# Substitutions in a minibinder against peptidoglycan-associated protein

The starting design is a 77-residue helical minibinder that sits across a loop of its target, peptidoglycan-associated protein, and reaches onto the neighbouring helices. All structures here are computed rather than measured, and every statement about binding is a prediction drawn from a modelled interface.

Target sequence: MSRSSCSQAVRPAPAPAPAPARPAPPKEYRADDALKPIYFAFDAAVVRPGDAKILDASAQWLNANPGFLLLVEGHCDERGTNDYNLALGDRRAKAAMNYLVAQGIKSDRITIVSYGEERPACTEHNEACWAKNRRSQFLIKER

Starting design: QSRKERMREMLEELLGYLSDEEKAYMKENGLSLDDLEDYAEAFSDPKYRKQFEAQLEASRDRPNYAFWLALYEKLTQ

Modelled complex:
């Protein structure tokens, strides 16, 4: 059994979490290749040096395109409880947001949401797949 | 001795003191010596350092905290 740093049993996920920190994202947000996701080590929300460069490029794009708003989604791999991973996803989304704000992006352009482990990009139970789920993902919409 | 060589020696020293659990954490996450050198170079940027400190503080109760703290302490000497 691979456990996250939260030594808790795997929980079922059939019911939506009625009290996540953030509502579901607005429907009009969409992915764009200019805003690449960033990734995290297991049970961490530290922005990697390579991903800091990605966020620098993202900030440049957002400055050049002031008519767009940003949604930052925080995501986790499946290991740990839903509640723990909602909080970890929130920290990952905030890490990205705070970096962009430090680069001059106004915080009122940024909305964050955590999906915890509930929106996996990859569903296999191995490190290659889990690494793809440990991410902050970026969506945009016109003002 | 160049600054990069001194930095590499610092990081190799850190690797020598890591527990088996911390070494396994590095391997699981693909953190090589070259990756650790990237952190050392990034720490020259105060904005990067500040975000690292914030995330380290937020992770004080996590099992991998000792690894990230050891890295932080080595890089801020």
């Amino acid at each position: 059994m691979s456990r996250s740093s939260c030594s808790q049993a795997v929980r079922p996920a059939p019911a939506p979490a009625p009290a996540p920190a953030r509502p579901a994202p607005p429907k009009e947000y969409r992915a764009d290749d200019a805003l690449k996701p960033i990734y995290f080590a297991f049970d961490a929300a530290v922005v990697r040096p390579g991903d800091a460069k990605i966020l620098d490029a993202s900030a440049q794009w957002l400055n050049a395109n002031p008519g767009f708003l940003l949604l930052v989604e925080g995501h986790c791999d499946e290991r740990g409880t839903n509640d723990y991973n909602l909080a970890l996803g929130d920290r990952r989304a905030k890490a990205a947001m705070n970096y962009l704000v430090a680069q001059g992006i106004k915080s009122d352009r940024i909305t964050i949401v955590s999906y915890g482990e509930e929106r996996p990009a990859c569903t296999e139970h191995n490190e290659a797949c889990w690494a793809k789920n440990r991410r902050s993902q970026f969506l945009i919409k016109e003002r | 001795q160049s600054r990069k060589e001194r930095m590499r020696e610092m990081l190799e020293e850190l690797l020598g003191y890591l527990s088996d659990e911390e070494k396994a954490y590095m391997k699981e996450n693909g953190l090589s010596l070259d990756d650790l050198e990237d952190y050392a170079e990034a720490f020259s940027d105060p904005k990067y350092r500040k975000q690292f400190e914030a995330q380290l503080e937020a992770s004080r109760d996590r099992p991998n905290y000792a690894f990230w703290l050891a890295l932080y302490e080595k890089l801020t000497q």

The target loop running from Ala41 to Arg48 meets binder Tyr25 and Asn29 of helix 2, Tyr48, Gln51, Phe52 and Gln55 of helix 4, and Trp68 of helix 5. Binder helix 3 rests against target Pro49, while Arg62 and Asn64, in the binder loop after helix 4, reach target Asp43. Each variant makes one substitution in the binder and is compared with its parent, the working design, which is the best design up to that point.

## 1. Phe52 to Gly

Phe52, in binder helix 4, rests its ring on target Val46. For binding to the target, Phe52 to Gly is predicted to be strongly detrimental. The variant cannot be placed reliably on the target and is discarded. Glycine removes the hydrophobic cover over Val46 and may also loosen the helix.

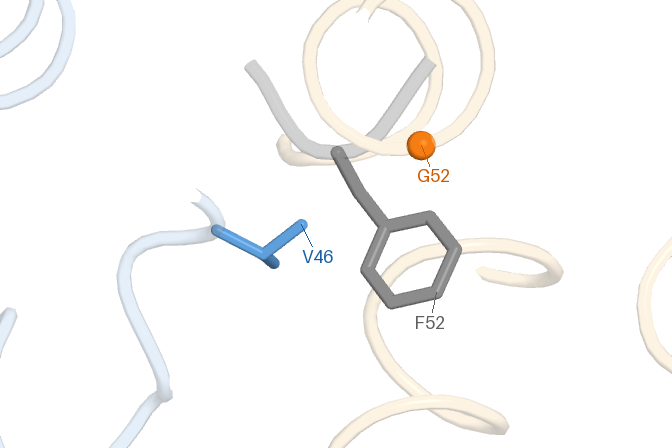
Phe52 to Gly beside target Val46, with the old residue in gray, the new one in orange and the target in blue. In every panel, a dashed line is a polar contact in that particular model; the text goes by what most predictions agree on, which may be fewer bonds.

## 2. Gln55 to Glu

Gln55, a turn further along helix 4, lies against target Ala45 and Val46. With Glu in its place, the target is expected to be engaged about as well as by the working design. Glu55 preserves those contacts and forms a salt bridge with target Arg91, while binder Arg62 gains contact with target Leu88. The cost of drawing a charge out of water may offset the new pairing. Gln55 stays.

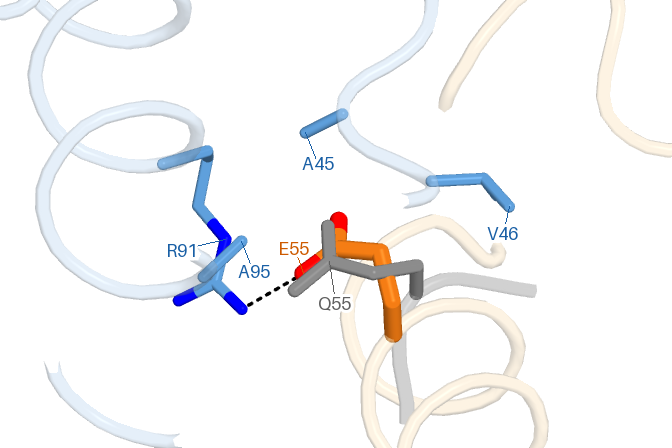
Gln55 to Glu, with target Ala45, Val46, Arg91 and Ala95.

## 3. Phe52 to Arg

Arginine puts a long, charged side chain where Phe52 meets target Val46. In silico, the variant's affinity declines sharply relative to the working design. No dependable bound arrangement emerges, probably because a charged group is a poor substitute for a nonpolar ring against valine. Phe52 is retained.

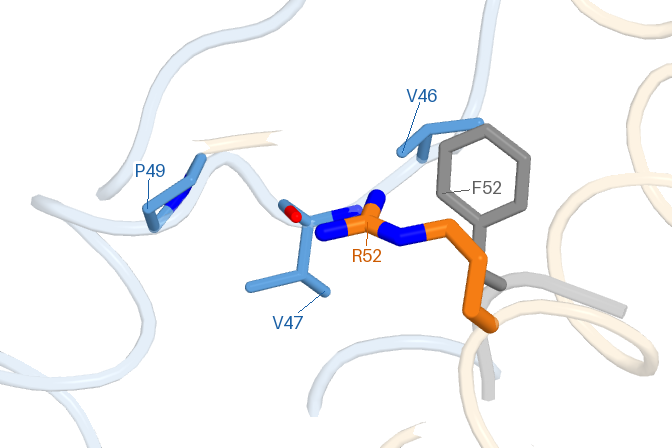
Phe52 to Arg, overlaid on the earlier design's pose, with target Val46, Val47 and Pro49.

## 4. Arg62 to Lys

Arg62, in the binder loop, forms a salt bridge with target Asp43 and both hydrogen-bonds to and leans on target Tyr84. The Lys variant is predicted to bind the target much worse and is dropped. Lys62 keeps none of these interactions, and its positive charge lies near target Arg91. Losing the Tyr84 contact while bringing like charges together is a plausible cause.

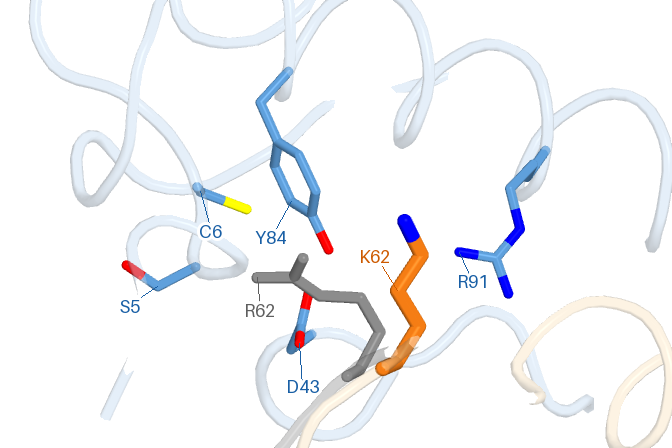
Arg62 to Lys, with target residues including Asp43, Tyr84 and Arg91.

## 5. Phe52 to Ala

Alanine trims the side chain covering target Val46 to a methyl group. With this substitution, the binder ends up binding far worse in the prediction, and its position on the target is uncertain. Because alanine favors helices, the loss seen with glycine probably reflects the missing ring more than backbone flexibility. The working design is unchanged.

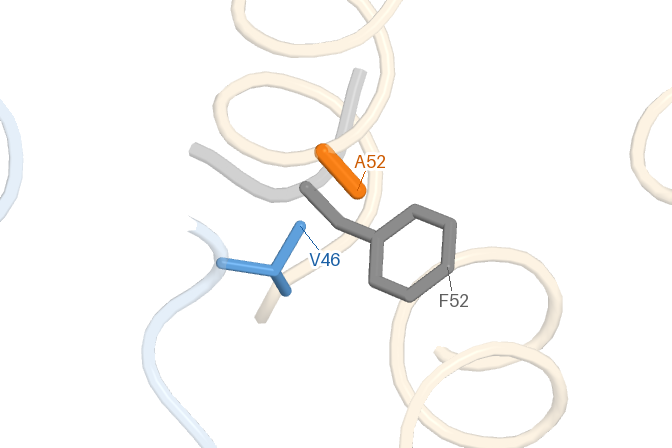
Phe52 to Ala beside target Val46.

## 6. Tyr39 to Phe

Tyr39, in binder helix 3, touches target Pro49, and phenylalanine removes only its hydroxyl. By the model's reckoning, the variant is a stronger binder than the working design. Phe39 contacts target Arg48 as well as Pro49. Elsewhere, binder Lys47 gains a hydrogen bond to target Gln103, and binder Trp68 meets target Ala41. A wholly nonpolar ring may settle more easily here and let the binder adjust its seating. This variant becomes the working design.

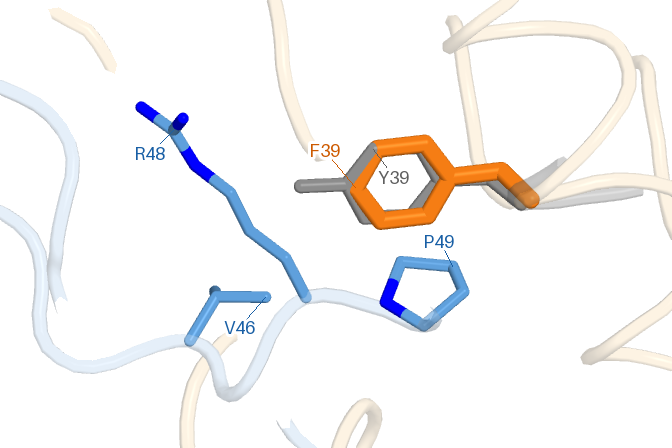
Tyr39 to Phe, with target Val46, Arg48 and Pro49.

## 7. Phe52 to Lys

Lysine replaces the ring on target Val46 with a flexible chain ending in a charge. The computed effect on binding is severely detrimental, and the variant is set aside. The model finds no convincing complex. As with arginine, a long side chain seems unable to stand in for a broad hydrophobic face.

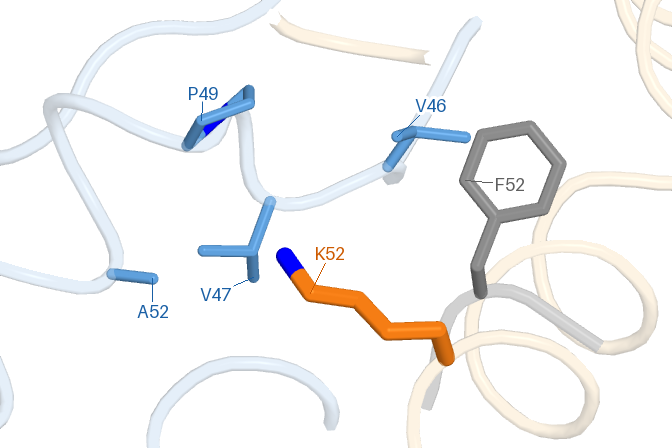
Phe52 to Lys, overlaid on the earlier design's pose, with target Val46, Val47, Pro49 and Ala52.

## 8. Gln55 to Asn

Gln55 contacts target Ala45 and Val46, and asparagine offers the same amide on a shorter chain. With Asn55 in place, the modelled target is engaged less well than by the working design. Asn55 still touches Val46 but trades its packing against Ala45 for a hydrogen bond to that residue's backbone. Binder Lys47 and Trp68 lose their contacts with target Gln103 and Ala41, respectively. Since glutamate is tolerated, reach appears to matter more than charge. Gln55 is kept.

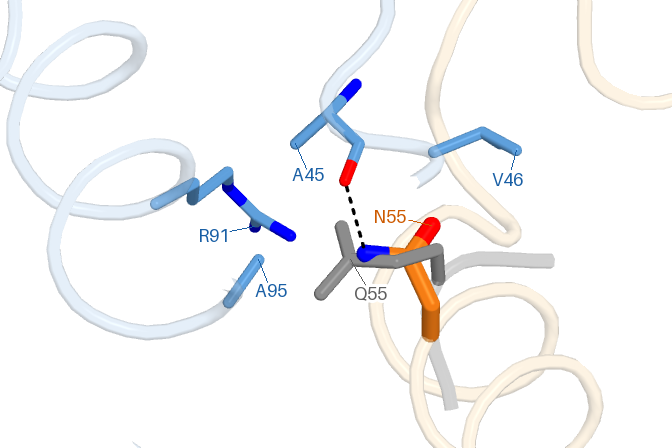
Gln55 to Asn, with target Ala45, Val46, Arg91 and Ala95.

## 9. Tyr48 to Arg

Tyr48, in binder helix 4, hydrogen-bonds to the backbone of target Val47 and nestles against target Arg48, Pro49 and Ala52. The Arg variant's computed affinity falls far below that of the working design. It has no well-defined binding mode and is not carried forward. Arginine probably cannot reproduce the ring's fit and hydrogen-bond geometry, and target Arg48 may repel it.

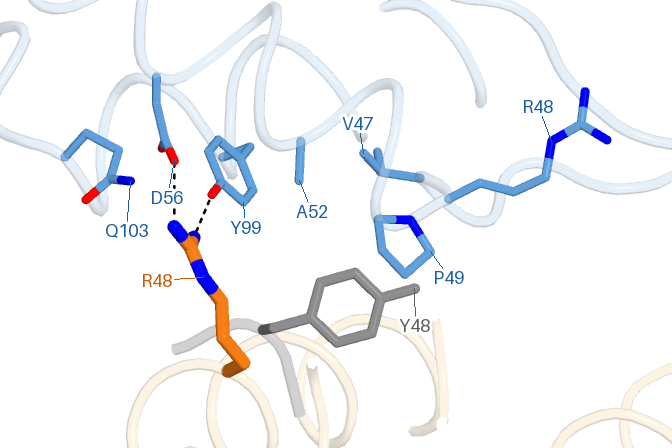
Binder Tyr48 to Arg, with target residues including Val47, Arg48, Pro49 and Ala52.

## 10. Arg62 to Leu

Leucine puts a nonpolar side chain where Arg62 interacts with target Asp43 and Tyr84. The variant is predicted to bind the target better. Leu62 gives up the salt bridge and hydrogen bond and sits against target Tyr84 and Leu88. Binder Gln51 gains contact with target Ala102, and binder Gln55 leaves target Ala45 to touch Val47 and hydrogen-bond to its backbone. Taken with the lysine result, this suggests that the site rewards hydrophobic packing without a positive charge near target Arg91. Leu62 joins Phe39 in the working design.

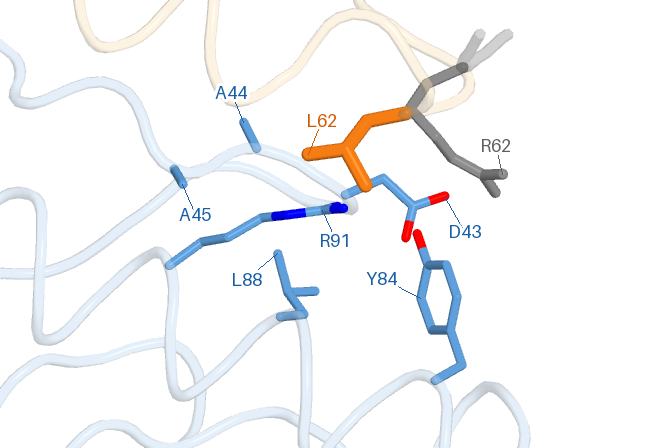
Arg62 to Leu, with target residues including Asp43, Tyr84, Leu88 and Arg91.

## 11. Ala54 to Met

Ala54, in binder helix 4, has no persistent contact with the target. With methionine there, the binder is expected to end up binding about as well as before. Met54 only grazes target Asn98, so the added bulk probably buries little surface. Ala54 remains.

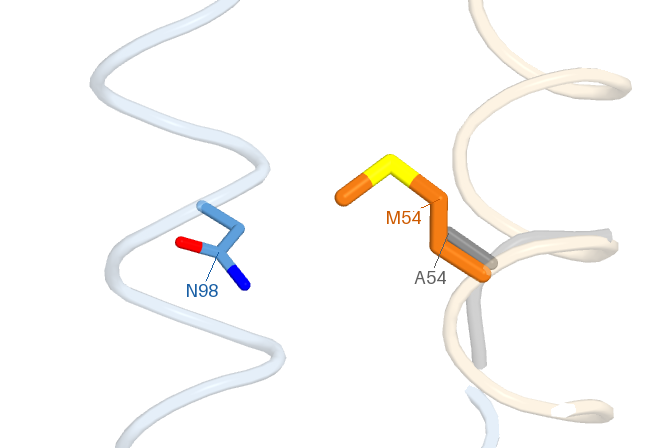
Ala54 to Met near target Asn98.

## 12. Ser59 to Thr

Ser59, late in binder helix 4, brushes target Ala45. By the model's estimate, the Thr variant is about as good a binder as the working design. Thr59 makes only glancing contact with target Ala45 and Arg91, and binder Leu62 loses contact with target Leu88. The position appears peripheral, and Ser59 stays.

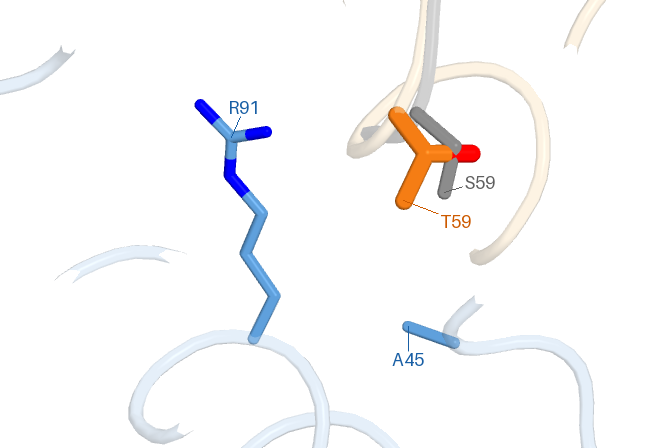
Ser59 to Thr, with target Ala45 and Arg91.

## 13. Asp38 to Glu

Asp38, in binder helix 3, lies against target Pro49. For binding to the target, lengthening it to Glu is predicted to be neutral. Glu38 makes the same contact, and its extra reach apparently finds no new partner. The substitution is not adopted.

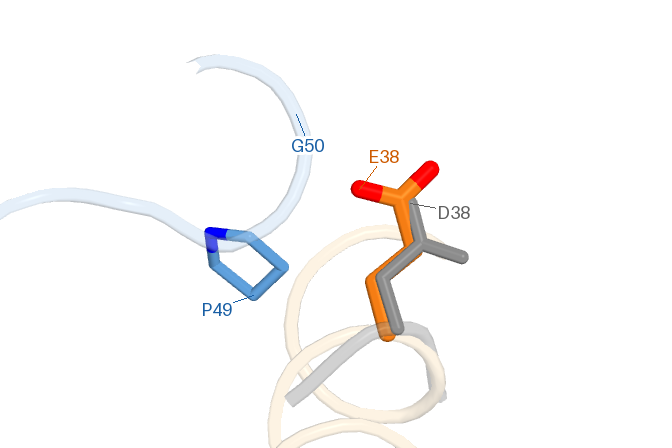
Asp38 to Glu, with target Pro49 and Gly50.

## 14. Ala58 to Phe

Ala58, in binder helix 4, just reaches target Arg91. With Phe58 in place, the target is predicted to be engaged more weakly than by the working design. The ring lies against target Arg91 and Lys94, while binder Leu62 loses target Tyr84 and picks up Ala44. The bulky group may push the neighbouring binder loop out of a more useful position. Ala58 is retained.

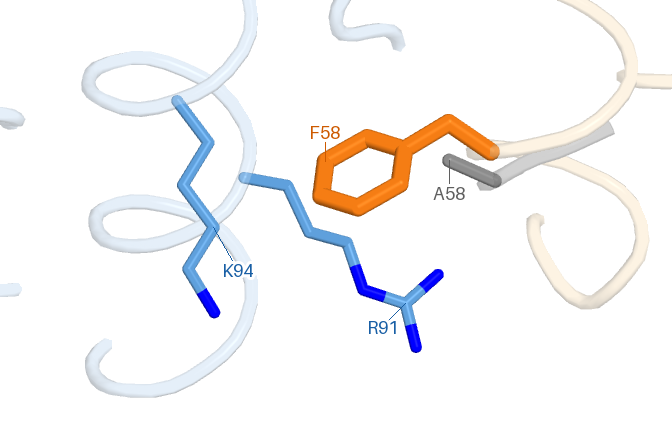
Ala58 to Phe, with target Arg91 and Lys94.

## 15. Asp61 to Ser

Asp61, in the binder loop, forms a salt bridge with target Arg91. In silico, the Ser variant's affinity is on par with that of the working design. Ser61 hydrogen-bonds to the same arginine, suggesting that a neutral polar partner suffices. The working design keeps Asp61.

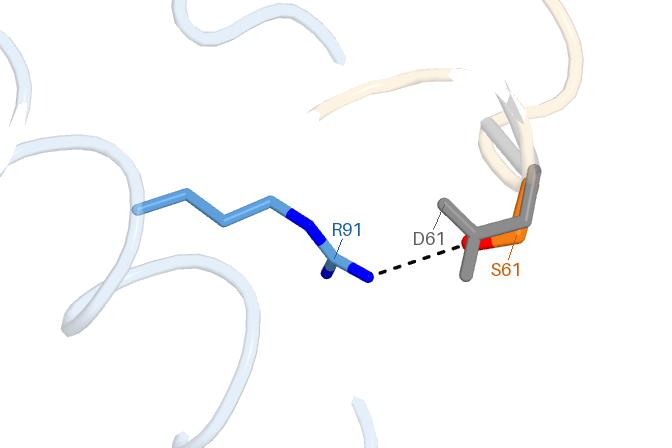
Asp61 to Ser beside target Arg91.

## 16. Glu28 to Lys

Glu28, in binder helix 2, forms a salt bridge with target Arg79, and lysine reverses its charge. According to the model, the variant binds the target about equally well. Lys28 now lies near the like-charged Arg79, so the contacts alone do not explain the tolerance, although water may screen both pairings. Glu28 stays.

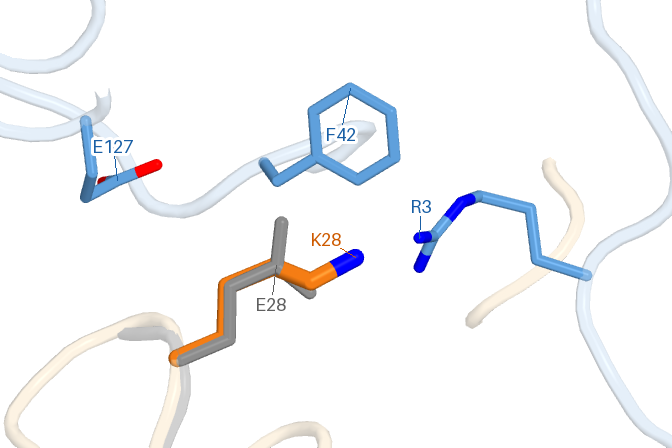
Glu28 to Lys, with the old binder overlaid on the new pose and target Arg3, Phe42 and Glu127 drawn.

## 17. Pro63 to Arg

Pro63, in the binder loop, rests on target Asp43. After substitution with arginine, the binder ends up with far weaker predicted binding. Arg63 sits near the positive charge of target Arg91, and binder Tyr25, Asp38 and Gln51 lose their packing against target Phe42, Pro49 and Ala102, respectively. A new salt bridge from binder Lys47 to target Asp56 does not compensate. Repulsion and the loss of proline's rigidity may together unsettle the interface. The variant is discarded.

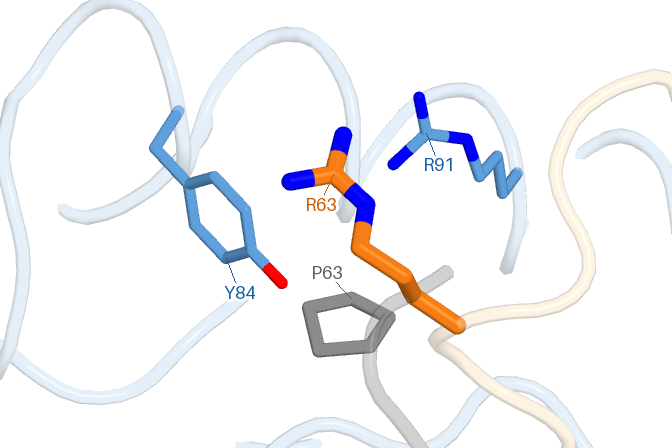
Pro63 to Arg, with the old binder overlaid on the new pose and target Tyr84 and Arg91 drawn.

## The final design

The best design overall carries Tyr39 to Phe and Arg62 to Leu. It is predicted to bind far better than the starting design, and its interface is modelled with confidence.

Final design: QSRKERMREMLEELLGYLSDEEKAYMKENGLSLDDLEDFAEAFSDPKYRKQFEAQLEASRDLPNYAFWLALYEKLTQ

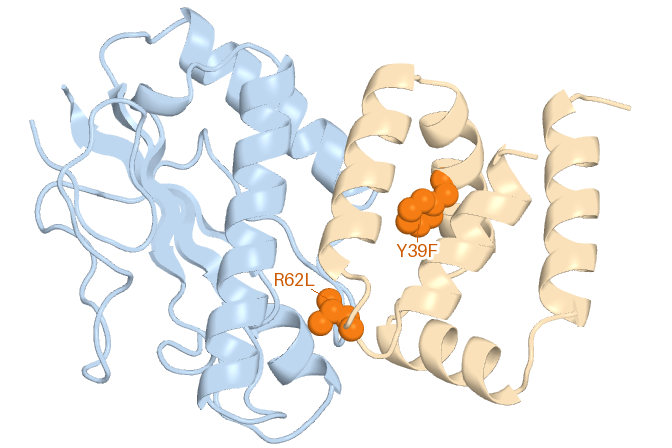
The whole final complex, with the target in pale blue, the binder in pale orange and the substituted Phe39 and Leu62 side chains as orange spheres.

## What the target wants from a binder

The predictions favor aromatic cover over the target stretch from Val46 to Pro49. Binder Phe52 tolerates none of the small or positively charged replacements tried, Tyr48 supplies both a ring and a hydrogen bond to the target backbone, and position 39 does better with phenylalanine than tyrosine. Position 55 prefers the reach of glutamine or glutamate to that of asparagine. Binder Tyr25, Asn29 and Asn64 hydrogen-bond to the backbone of target Phe42 and binder Trp68 lies on the same loop, but their importance is untested.

Near target Tyr84 and Leu88, the predictions favor a hydrophobic leucine at binder position 62, with proline kept at 63 and a small residue at 58. They argue against positive charge at 62 or 63, close to target Arg91, and against a bulky ring at 58. The substitutions tried at binder positions 28, 38, 54, 59 and 61 make little difference. Overall, predicted binding appears to depend more on well-fitted nonpolar surfaces than on salt bridges.